# Side-chain edits in a nanobody directed at a plasmid stabilization protein

The target is a plasmid stabilization protein from the Microgenomates group.

Target sequence: MYEVYFSRTFDRNLKKIVKNNPKLKIKLRHQIELLSTNPKHPSLRLHKLSGENNWSISITSDIRIIFTIEENRILFNRIGSHDEVY

Starting nanobody, numbered sequentially along the chain: EVQLVESGGGLVQPGGSLTLSCAASGSTSGIQDMAWYRQAPGKKRELVAGISRGGSTIYMDSVKGRFTISRDNAKNSVYLQMNSLRAEDTAVYYCAASNEPLIGLDVDYWGQGTLVTVSS

The two are predicted to dock like this:
């Protein structure tokens, strides 16, 4: 089980994105739980990115989280649409 | 509705510790997540730590290793143990609760706040 941390950038991104999208809140919760318990689940669409321990997962078809993994810890760095996070 | 009452704030020297407490009352059966937010002067309110009903936690990275959130579901209470306090931790700390399970990332109810001052 991973400990989850978040950056201030992630928090700011998240607040903006969920403000007008209550269904996104539910999907976000579901995907974060999947990452913690079954990170290979196909719906996550887990991708390794350039850089050490840098990864992305899907929240919706349009929205992804960019995060790093270190030991048993996950740091959520950014969330947003494909163009905003890549 | 839900009422949240914080306690435990105060003045502390750098390196010191405080424990914040928050008790929820009213229509508490729907509460899924509880959390602590803080607001420093001139800054926006920010999530510090959140905890789900099942005990899953999330933390702001700047408090890693120093703060611990916990909750007592039977008492509808949430706690924040703050160790190794720094001047940057000075803020009004707000208890928060949500009926949606987003580990404190979303808030339906706010407390009135308790002031934590870290100063020599």
């Amino acid at each position: 089980m991973y400990e989850v941390y978040f950056s201030r950038t992630f928090d700011r991104n998240l607040k903006k994105i969920v403000k007008n999208n209550p269904k996104l809140k539910i999907k976000l919760r579901h995907q974060i739980e999947l990452l913690s318990t079954n990170p290979k689940h196909p719906s996550l669409r887990l991708h390794k990115l350039s850089g050490e321990n840098n990864w992305s997962i899907s929240i919706t078809s349009d929205i992804r989280i960019i995060f790093t993994i270190e030991e048993n810890r996950i740091l959520f760095n950014r969330i947003g649409s494909h163009d905003e996070v890549y | 509705e839900v009422q949240l009452v914080e306690s435990g704030g105060g003045l502390v020297q750098p390196g010191g510790s405080l424990t914040l407490s928050c008790a929820a009352s009213g229509s508490t059966s729907g509460i899924q997540d509880m959390a602590w937010y803080r607001q420093a002067p001139g800054k926006k309110r920010e999530l510090v730590a959140g905890i789900s009903r099942g005990g899953s936690t999330i933390y702001m990275d700047s408090v890693k290793g120093r703060f611990t959130i916990s909750r007592d579901n039977a008492k509808n209470s949430v706690y924040l143990q703050m160790n190794s306090l720094r001047a940057e931790d000075t803020a009004v700390y707000y208890c928060a609760a949500s009926n949606e399970p987003l580990i404190g990332l979303d808030v339906d109810y706010w407390g009135q706040g308790t002031l934590v001052t870290v100063s020599s």

All structures and binding outcomes described here are computed predictions, and none has been measured experimentally.

1. The edit I58V shortens a CDR2 side chain that rests on the target's strand residues Val4 and Phe6. The variant ranks about level with the starting design, which remains the incumbent, or best design so far. Val58 keeps both contacts, suggesting that isoleucine's extra carbon adds little.

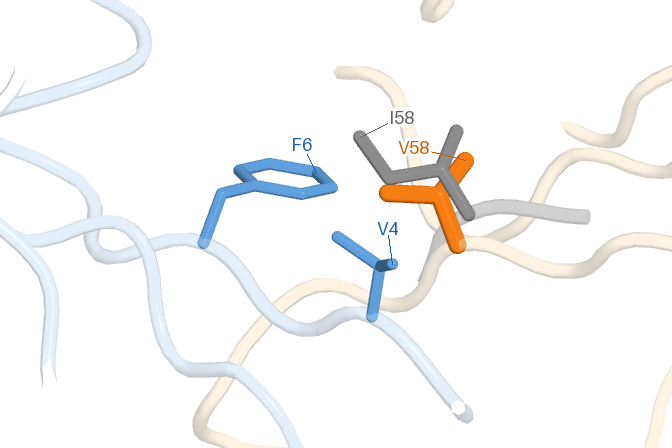
I58V beside target Val4 and Phe6, with the old side chain gray, the new one orange and target residues blue. In every panel, a dashed line is a polar contact in that particular model; a bond that most other predictions lack is treated as absent in the text.

2. In CDR3, P101S/L102F replaces Pro101, which touches target Arg29 and hydrogen-bonds to it through the backbone, and Leu102, which lies against target Leu28 and Arg29. Predicted binding is essentially unchanged, and neither edit is kept. Ser101 still touches Arg29, without the hydrogen bond, while Phe102 finds no stable partner in this setting.

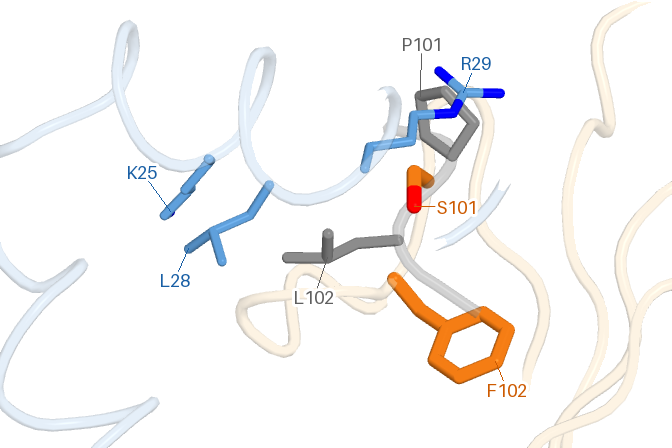
P101S/L102F with target Lys25, Leu28 and Arg29.

3. T57F puts an aromatic ring at a CDR2 position where threonine only grazes target Val4. The variant underperforms in silico and is dropped. It cannot be placed reliably on the target, so no contacts are available to explain the loss.

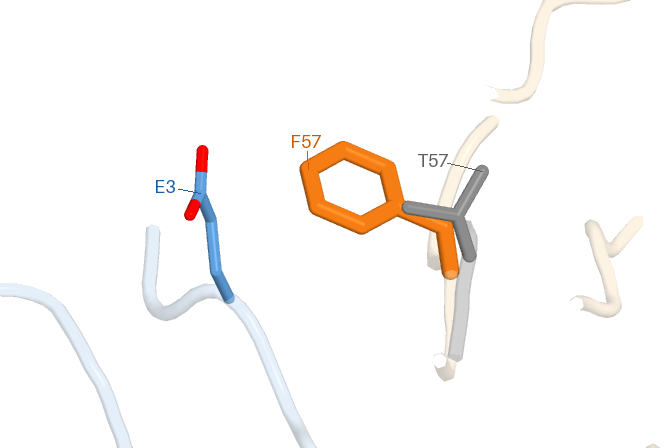
T57F with target Glu3.

4. L102F/I103F enlarges two CDR3 residues: Leu102, which contacts target Leu28 and Arg29, and Ile103, which contacts Arg29. The pair is predicted to strengthen binding, and the variant becomes the incumbent. Phe102 lies against the target's helical Val18, Lys25 and Leu28, and Phe103 reaches target Phe6, Arg29 and Ile32, although the binder's Leu47 leaves Phe6. The rings probably cover this largely nonpolar surface more fully, but this comparison cannot divide the credit.

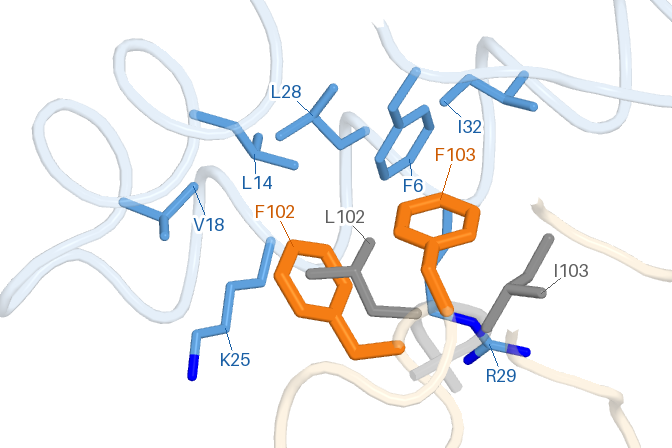
L102F/I103F with target Phe6, Leu14, Val18, Lys25, Leu28, Arg29 and Ile32.

5. Further along CDR3, L105Y replaces a leucine that touches target Leu14. The variant ranks far higher and takes over as incumbent. Tyr105 contacts target Phe6, Asp11, Leu14 and Lys15, and hydrogen-bonds to Asp11. Tyrosine appears to suit this mixed patch, offering a ring to the nonpolar groups and a hydroxyl to the carboxylate.

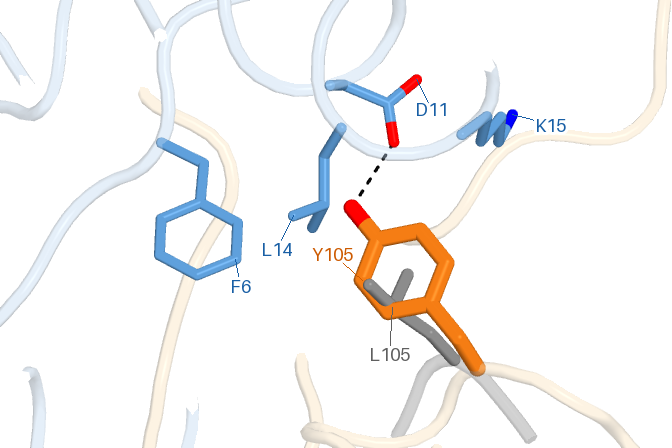
L105Y with target Phe6, Asp11, Leu14 and Lys15.

6. Y59E/F103M alters two regions. In CDR2, Tyr59 rests on target Tyr5 and pairs its backbone with those of target Val4 and Phe6; in CDR3, Phe103 touches target Phe6, Arg29 and Ile32. The variant is predicted to bind far worse and is discarded. No reliable bound arrangement emerges. Glutamate may support the strand-like pairing poorly, but either edit could contribute.

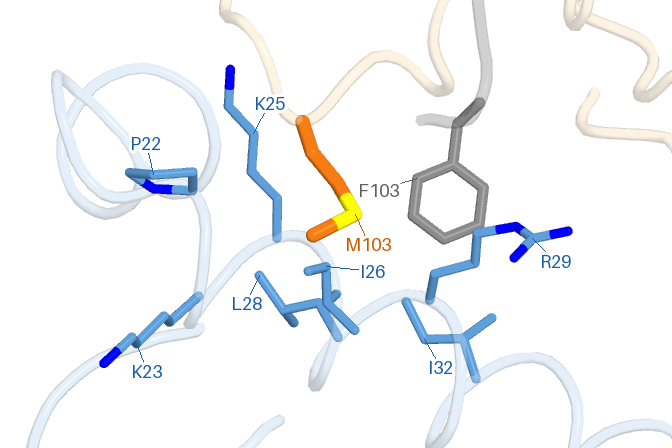
F103M, with the variant overlaid on the earlier design's pose, near target residues including Leu28, Arg29 and Ile32.

7. F102L/Y105L restores two original CDR3 leucines. In the incumbent, Phe102 touches target Leu14, Val18, Lys25 and Leu28, and Tyr105 covers the patch around target Asp11. The variant ranks far lower, so both rings stay. Leu102 has no persistent contact, and Leu105 reaches only target Leu14 and Val18, with no hydrogen bond. The binder's Arg38 also sits near the like-charged target Arg8. Reduced contact at both edited positions is a plausible cause.

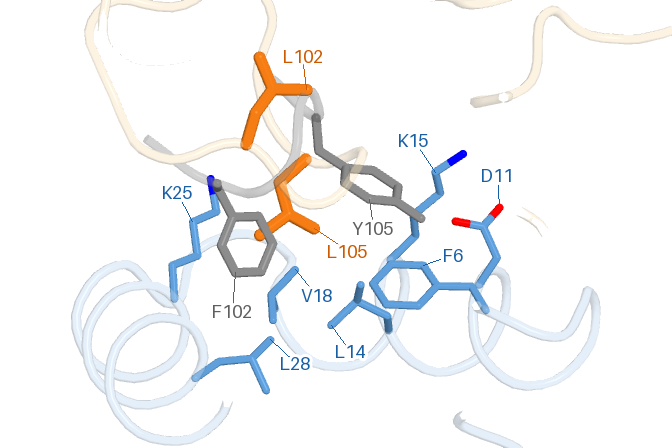
F102L/Y105L with target Phe6, Asp11, Leu14, Lys15, Val18, Lys25 and Leu28.

8. P101S alone exchanges the CDR3 proline lying against target Arg29 for a small polar residue. The ranking hardly moves, and the incumbent stands. Ser101 retains the contact and adds a backbone hydrogen bond to Arg29, so the proline ring seems dispensable and the new bond of little net value.

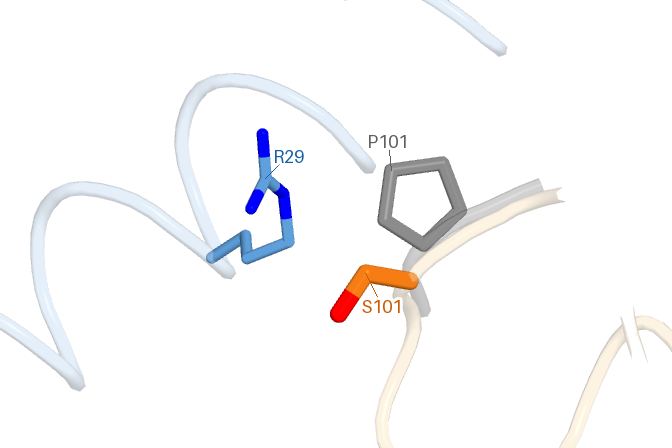
P101S with target Arg29.

9. I58V/Y105I trims the CDR2 residue on target Val4 and Phe6 and replaces the CDR3 tyrosine bonded to target Asp11. Together the edits are predicted to weaken binding greatly, and neither is retained. Val58 keeps its partners, whereas Ile105 holds target Leu14 and Lys15 but loses Phe6 and Asp11. Because I58V was neutral in the starting design, Y105I is the likelier cause.

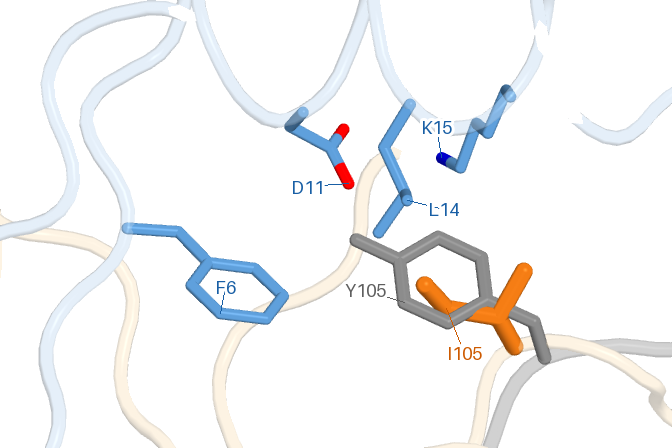
Y105I with target Phe6, Asp11, Leu14 and Lys15.

10. F103P/Y105W changes the two CDR3 rings that share target Phe6, with Phe103 also touching target Arg29 and Ile32, and Tyr105 touching Asp11, Leu14 and Lys15. The variant underperforms by a wide margin in silico and is set aside. Pro103 contacts target Leu28, Arg29 and Ile32, but Trp105 makes no lasting contact. The binder's Phe102 loses target Val18, Lys25 and Leu28, and its Arg38 and Lys64 approach like charges, although its Glu100 gains a salt bridge to Lys25. Proline's constrained backbone, tryptophan's bulk or both may reshape the loop.

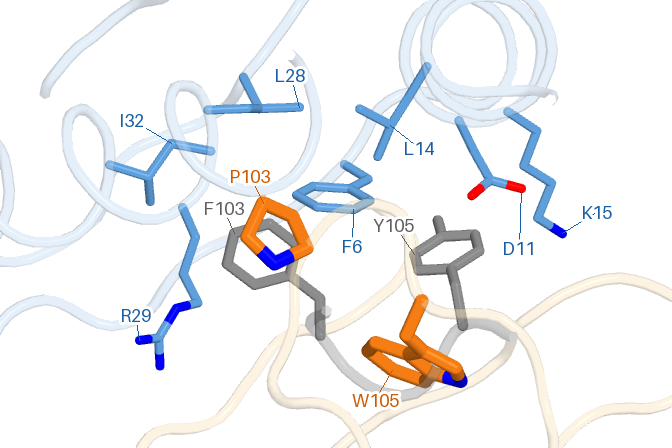
F103P/Y105W with target Phe6, Asp11, Leu14, Lys15, Leu28, Arg29 and Ile32.

11. S56F places a ring at a CDR2 position where serine has no consistent target contact. The variant outperforms the incumbent in silico and replaces it. Phe56 spans the target's strand residue Val4 and helical Ile32, Glu33 and Ser36, probably burying surface that serine is too short to reach.

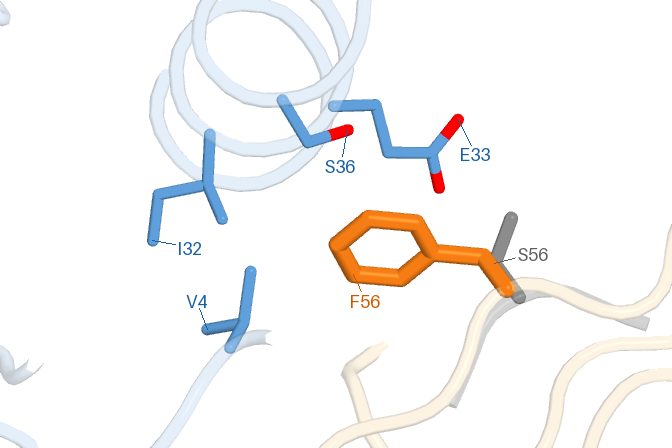
S56F with target Val4, Ile32, Glu33 and Ser36.

12. P101D introduces a negative charge where the CDR3 proline touches target Arg29. The variant is predicted to bind about equally well, and proline is retained. Asp101 keeps the contact and forms a salt bridge with Arg29. The cost of removing water from the charges may offset their attraction.

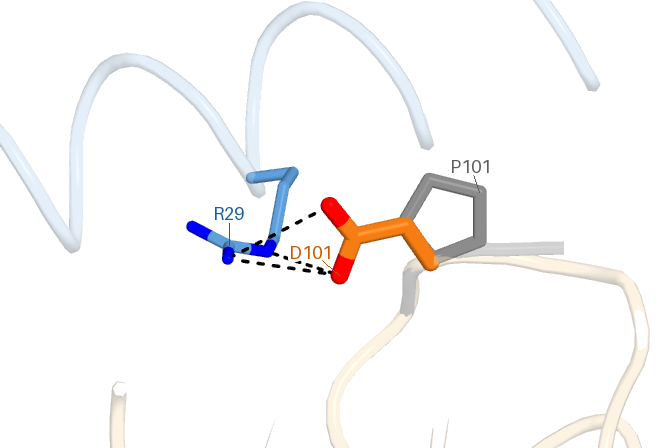
P101D with target Arg29.

13. F103I returns isoleucine to the CDR3 position that contacts target Phe6, Arg29 and Ile32. This variant ranks far lower and is not adopted. Ile103 merely brushes Arg29, while the binder's Met60 loses target Phe6 and its Phe102 loses target Val18. New contacts with Arg29, from the binder's Phe56 and a salt bridge from its Asp33, do not compensate. This single edit suggests that Phe103 matters in its own right and helps seat its neighbours.

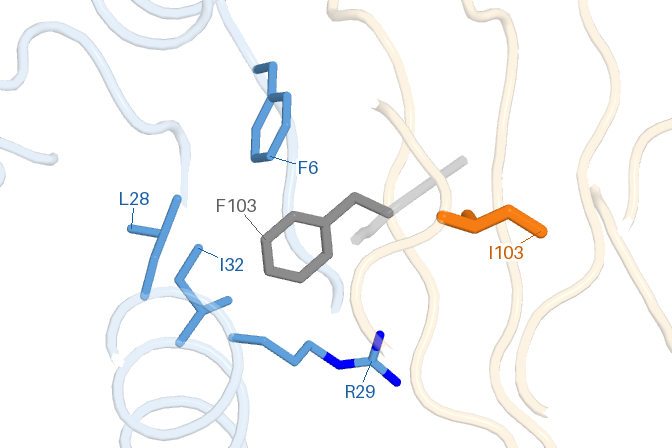
F103I with target Phe6, Leu28, Arg29 and Ile32.

14. F102V puts a small branched residue in place of the CDR3 ring on target Leu14, Val18, Lys25 and Leu28. The edit is predicted to weaken binding, and the incumbent stays. Val102 reaches only Lys25, and the binder's Phe103 loses target Phe6. Valine seems too short to span the nonpolar patch, and a salt bridge from binder Asp33 to target Arg29 again fails to make up the difference.

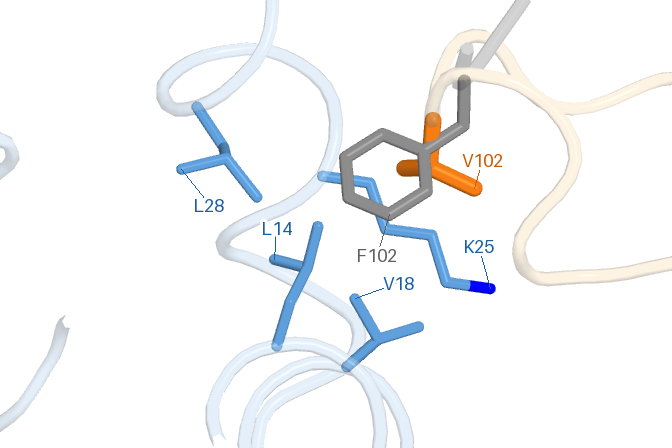
F102V with target Leu14, Val18, Lys25 and Leu28.

15. F56Q substitutes a polar amide for the CDR2 ring against target Val4, Ile32, Glu33 and Ser36. The variant is predicted to bind worse, so Phe56 remains. Gln56 only skims target Tyr2, Val4, Glu33 and Ser36, which suggests that the site rewards a broad nonpolar face more than length alone.

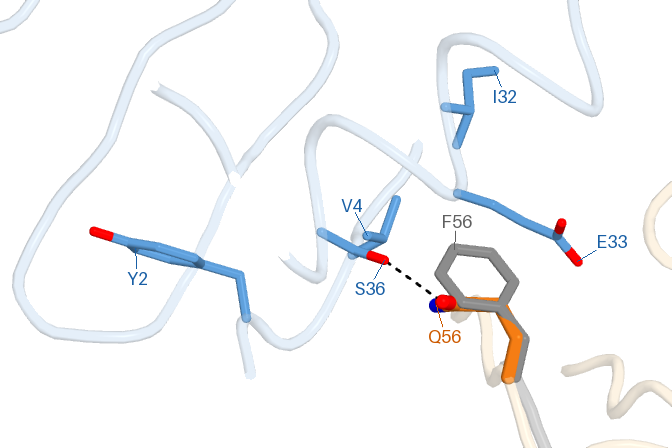
F56Q with target Tyr2, Val4, Ile32, Glu33 and Ser36.

16. F103M, now on its own, puts a flexible nonpolar chain where the CDR3 ring meets target Phe6, Arg29 and Ile32. It ranks lower and is not carried forward. Met103 keeps Phe6 and Ile32 but loses Arg29, and the binder's Phe56 parts from target Ser36. Methionine apparently fills part of the ring's space, consistent with a milder loss than isoleucine produces.

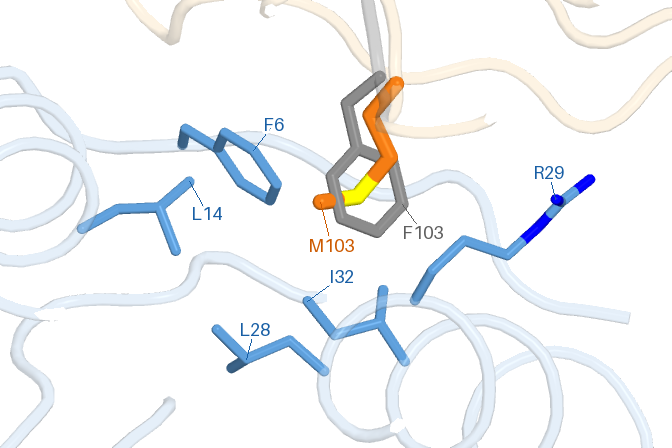
F103M with target Phe6, Leu14, Leu28, Arg29 and Ile32.

17. Y105K brings a positive charge to the CDR3 position that hydrogen-bonds to target Asp11 and touches target Phe6, Leu14 and Lys15. The variant underperforms in silico, leaving the incumbent in place. Lys105 forms a salt bridge with Asp11 and still contacts Leu14 and Lys15, and binder Glu46 pairs with target Arg8. However, both Lys105 and binder Met60 lack the contact with Phe6, and the new charge lies close to that of Lys15. These costs probably outweigh the salt bridges.

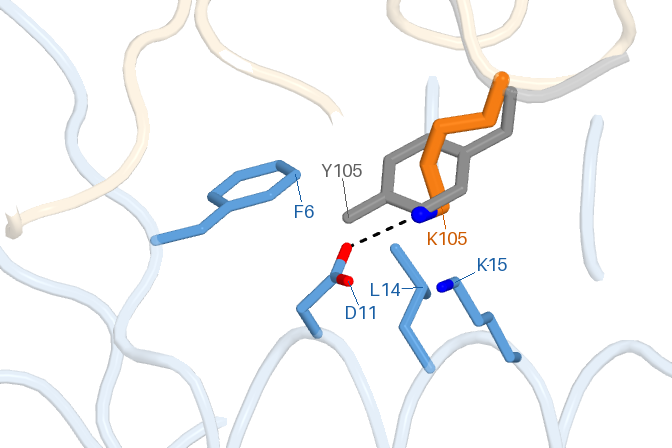
Y105K with target Phe6, Asp11, Leu14 and Lys15.

The best design overall is variant 11, which carries S56F/L102F/I103F/L105Y. It is predicted to bind far better than the starting nanobody, and its interface is modelled with confidence.

Final sequence: EVQLVESGGGLVQPGGSLTLSCAASGSTSGIQDMAWYRQAPGKKRELVAGISRGGFTIYMDSVKGRFTISRDNAKNSVYLQMNSLRAEDTAVYYCAASNEPFFGYDVDYWGQGTLVTVSS

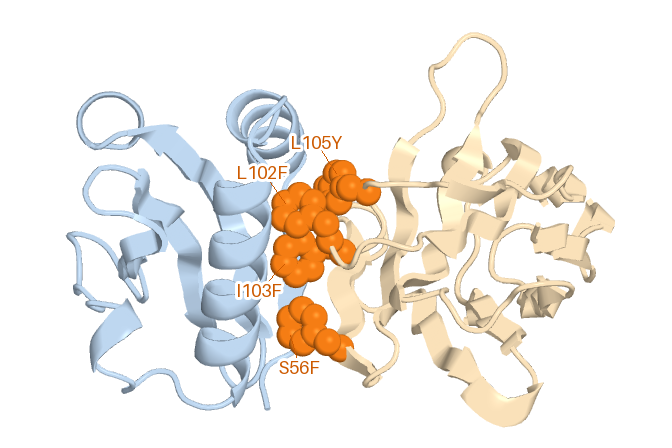
The final complex, with the target pale blue, the binder pale orange and side chains that differ from the start as orange spheres.

The predictions favor a binder that pairs with the target's strand and covers the adjoining helices with aromatic side chains. The binder's Tyr59 and Asp61 supply backbone hydrogen bonds along target Val4 and Phe6, flanked by contacts from its Ile58, Met60 and Lys64, while its Asp106 forms a salt bridge with target Lys25.

Among the residues tried, phenylalanine is favored at binder position 56, against target Val4 and Ile32; at 103, between target Phe6, Arg29 and Ile32; and, alongside Phe103, at 102, over target Leu14, Val18 and Leu28. Position 105 favors tyrosine, which both touches target Phe6 and hydrogen-bonds to target Asp11. Valine at 58 and serine or aspartate at 101 are tolerated without gain. The predictions argue against exchanging the four added rings for aliphatic, amide or charged side chains, even where a salt bridge results, and against T57F and the combinations Y59E/F103M and F103P/Y105W.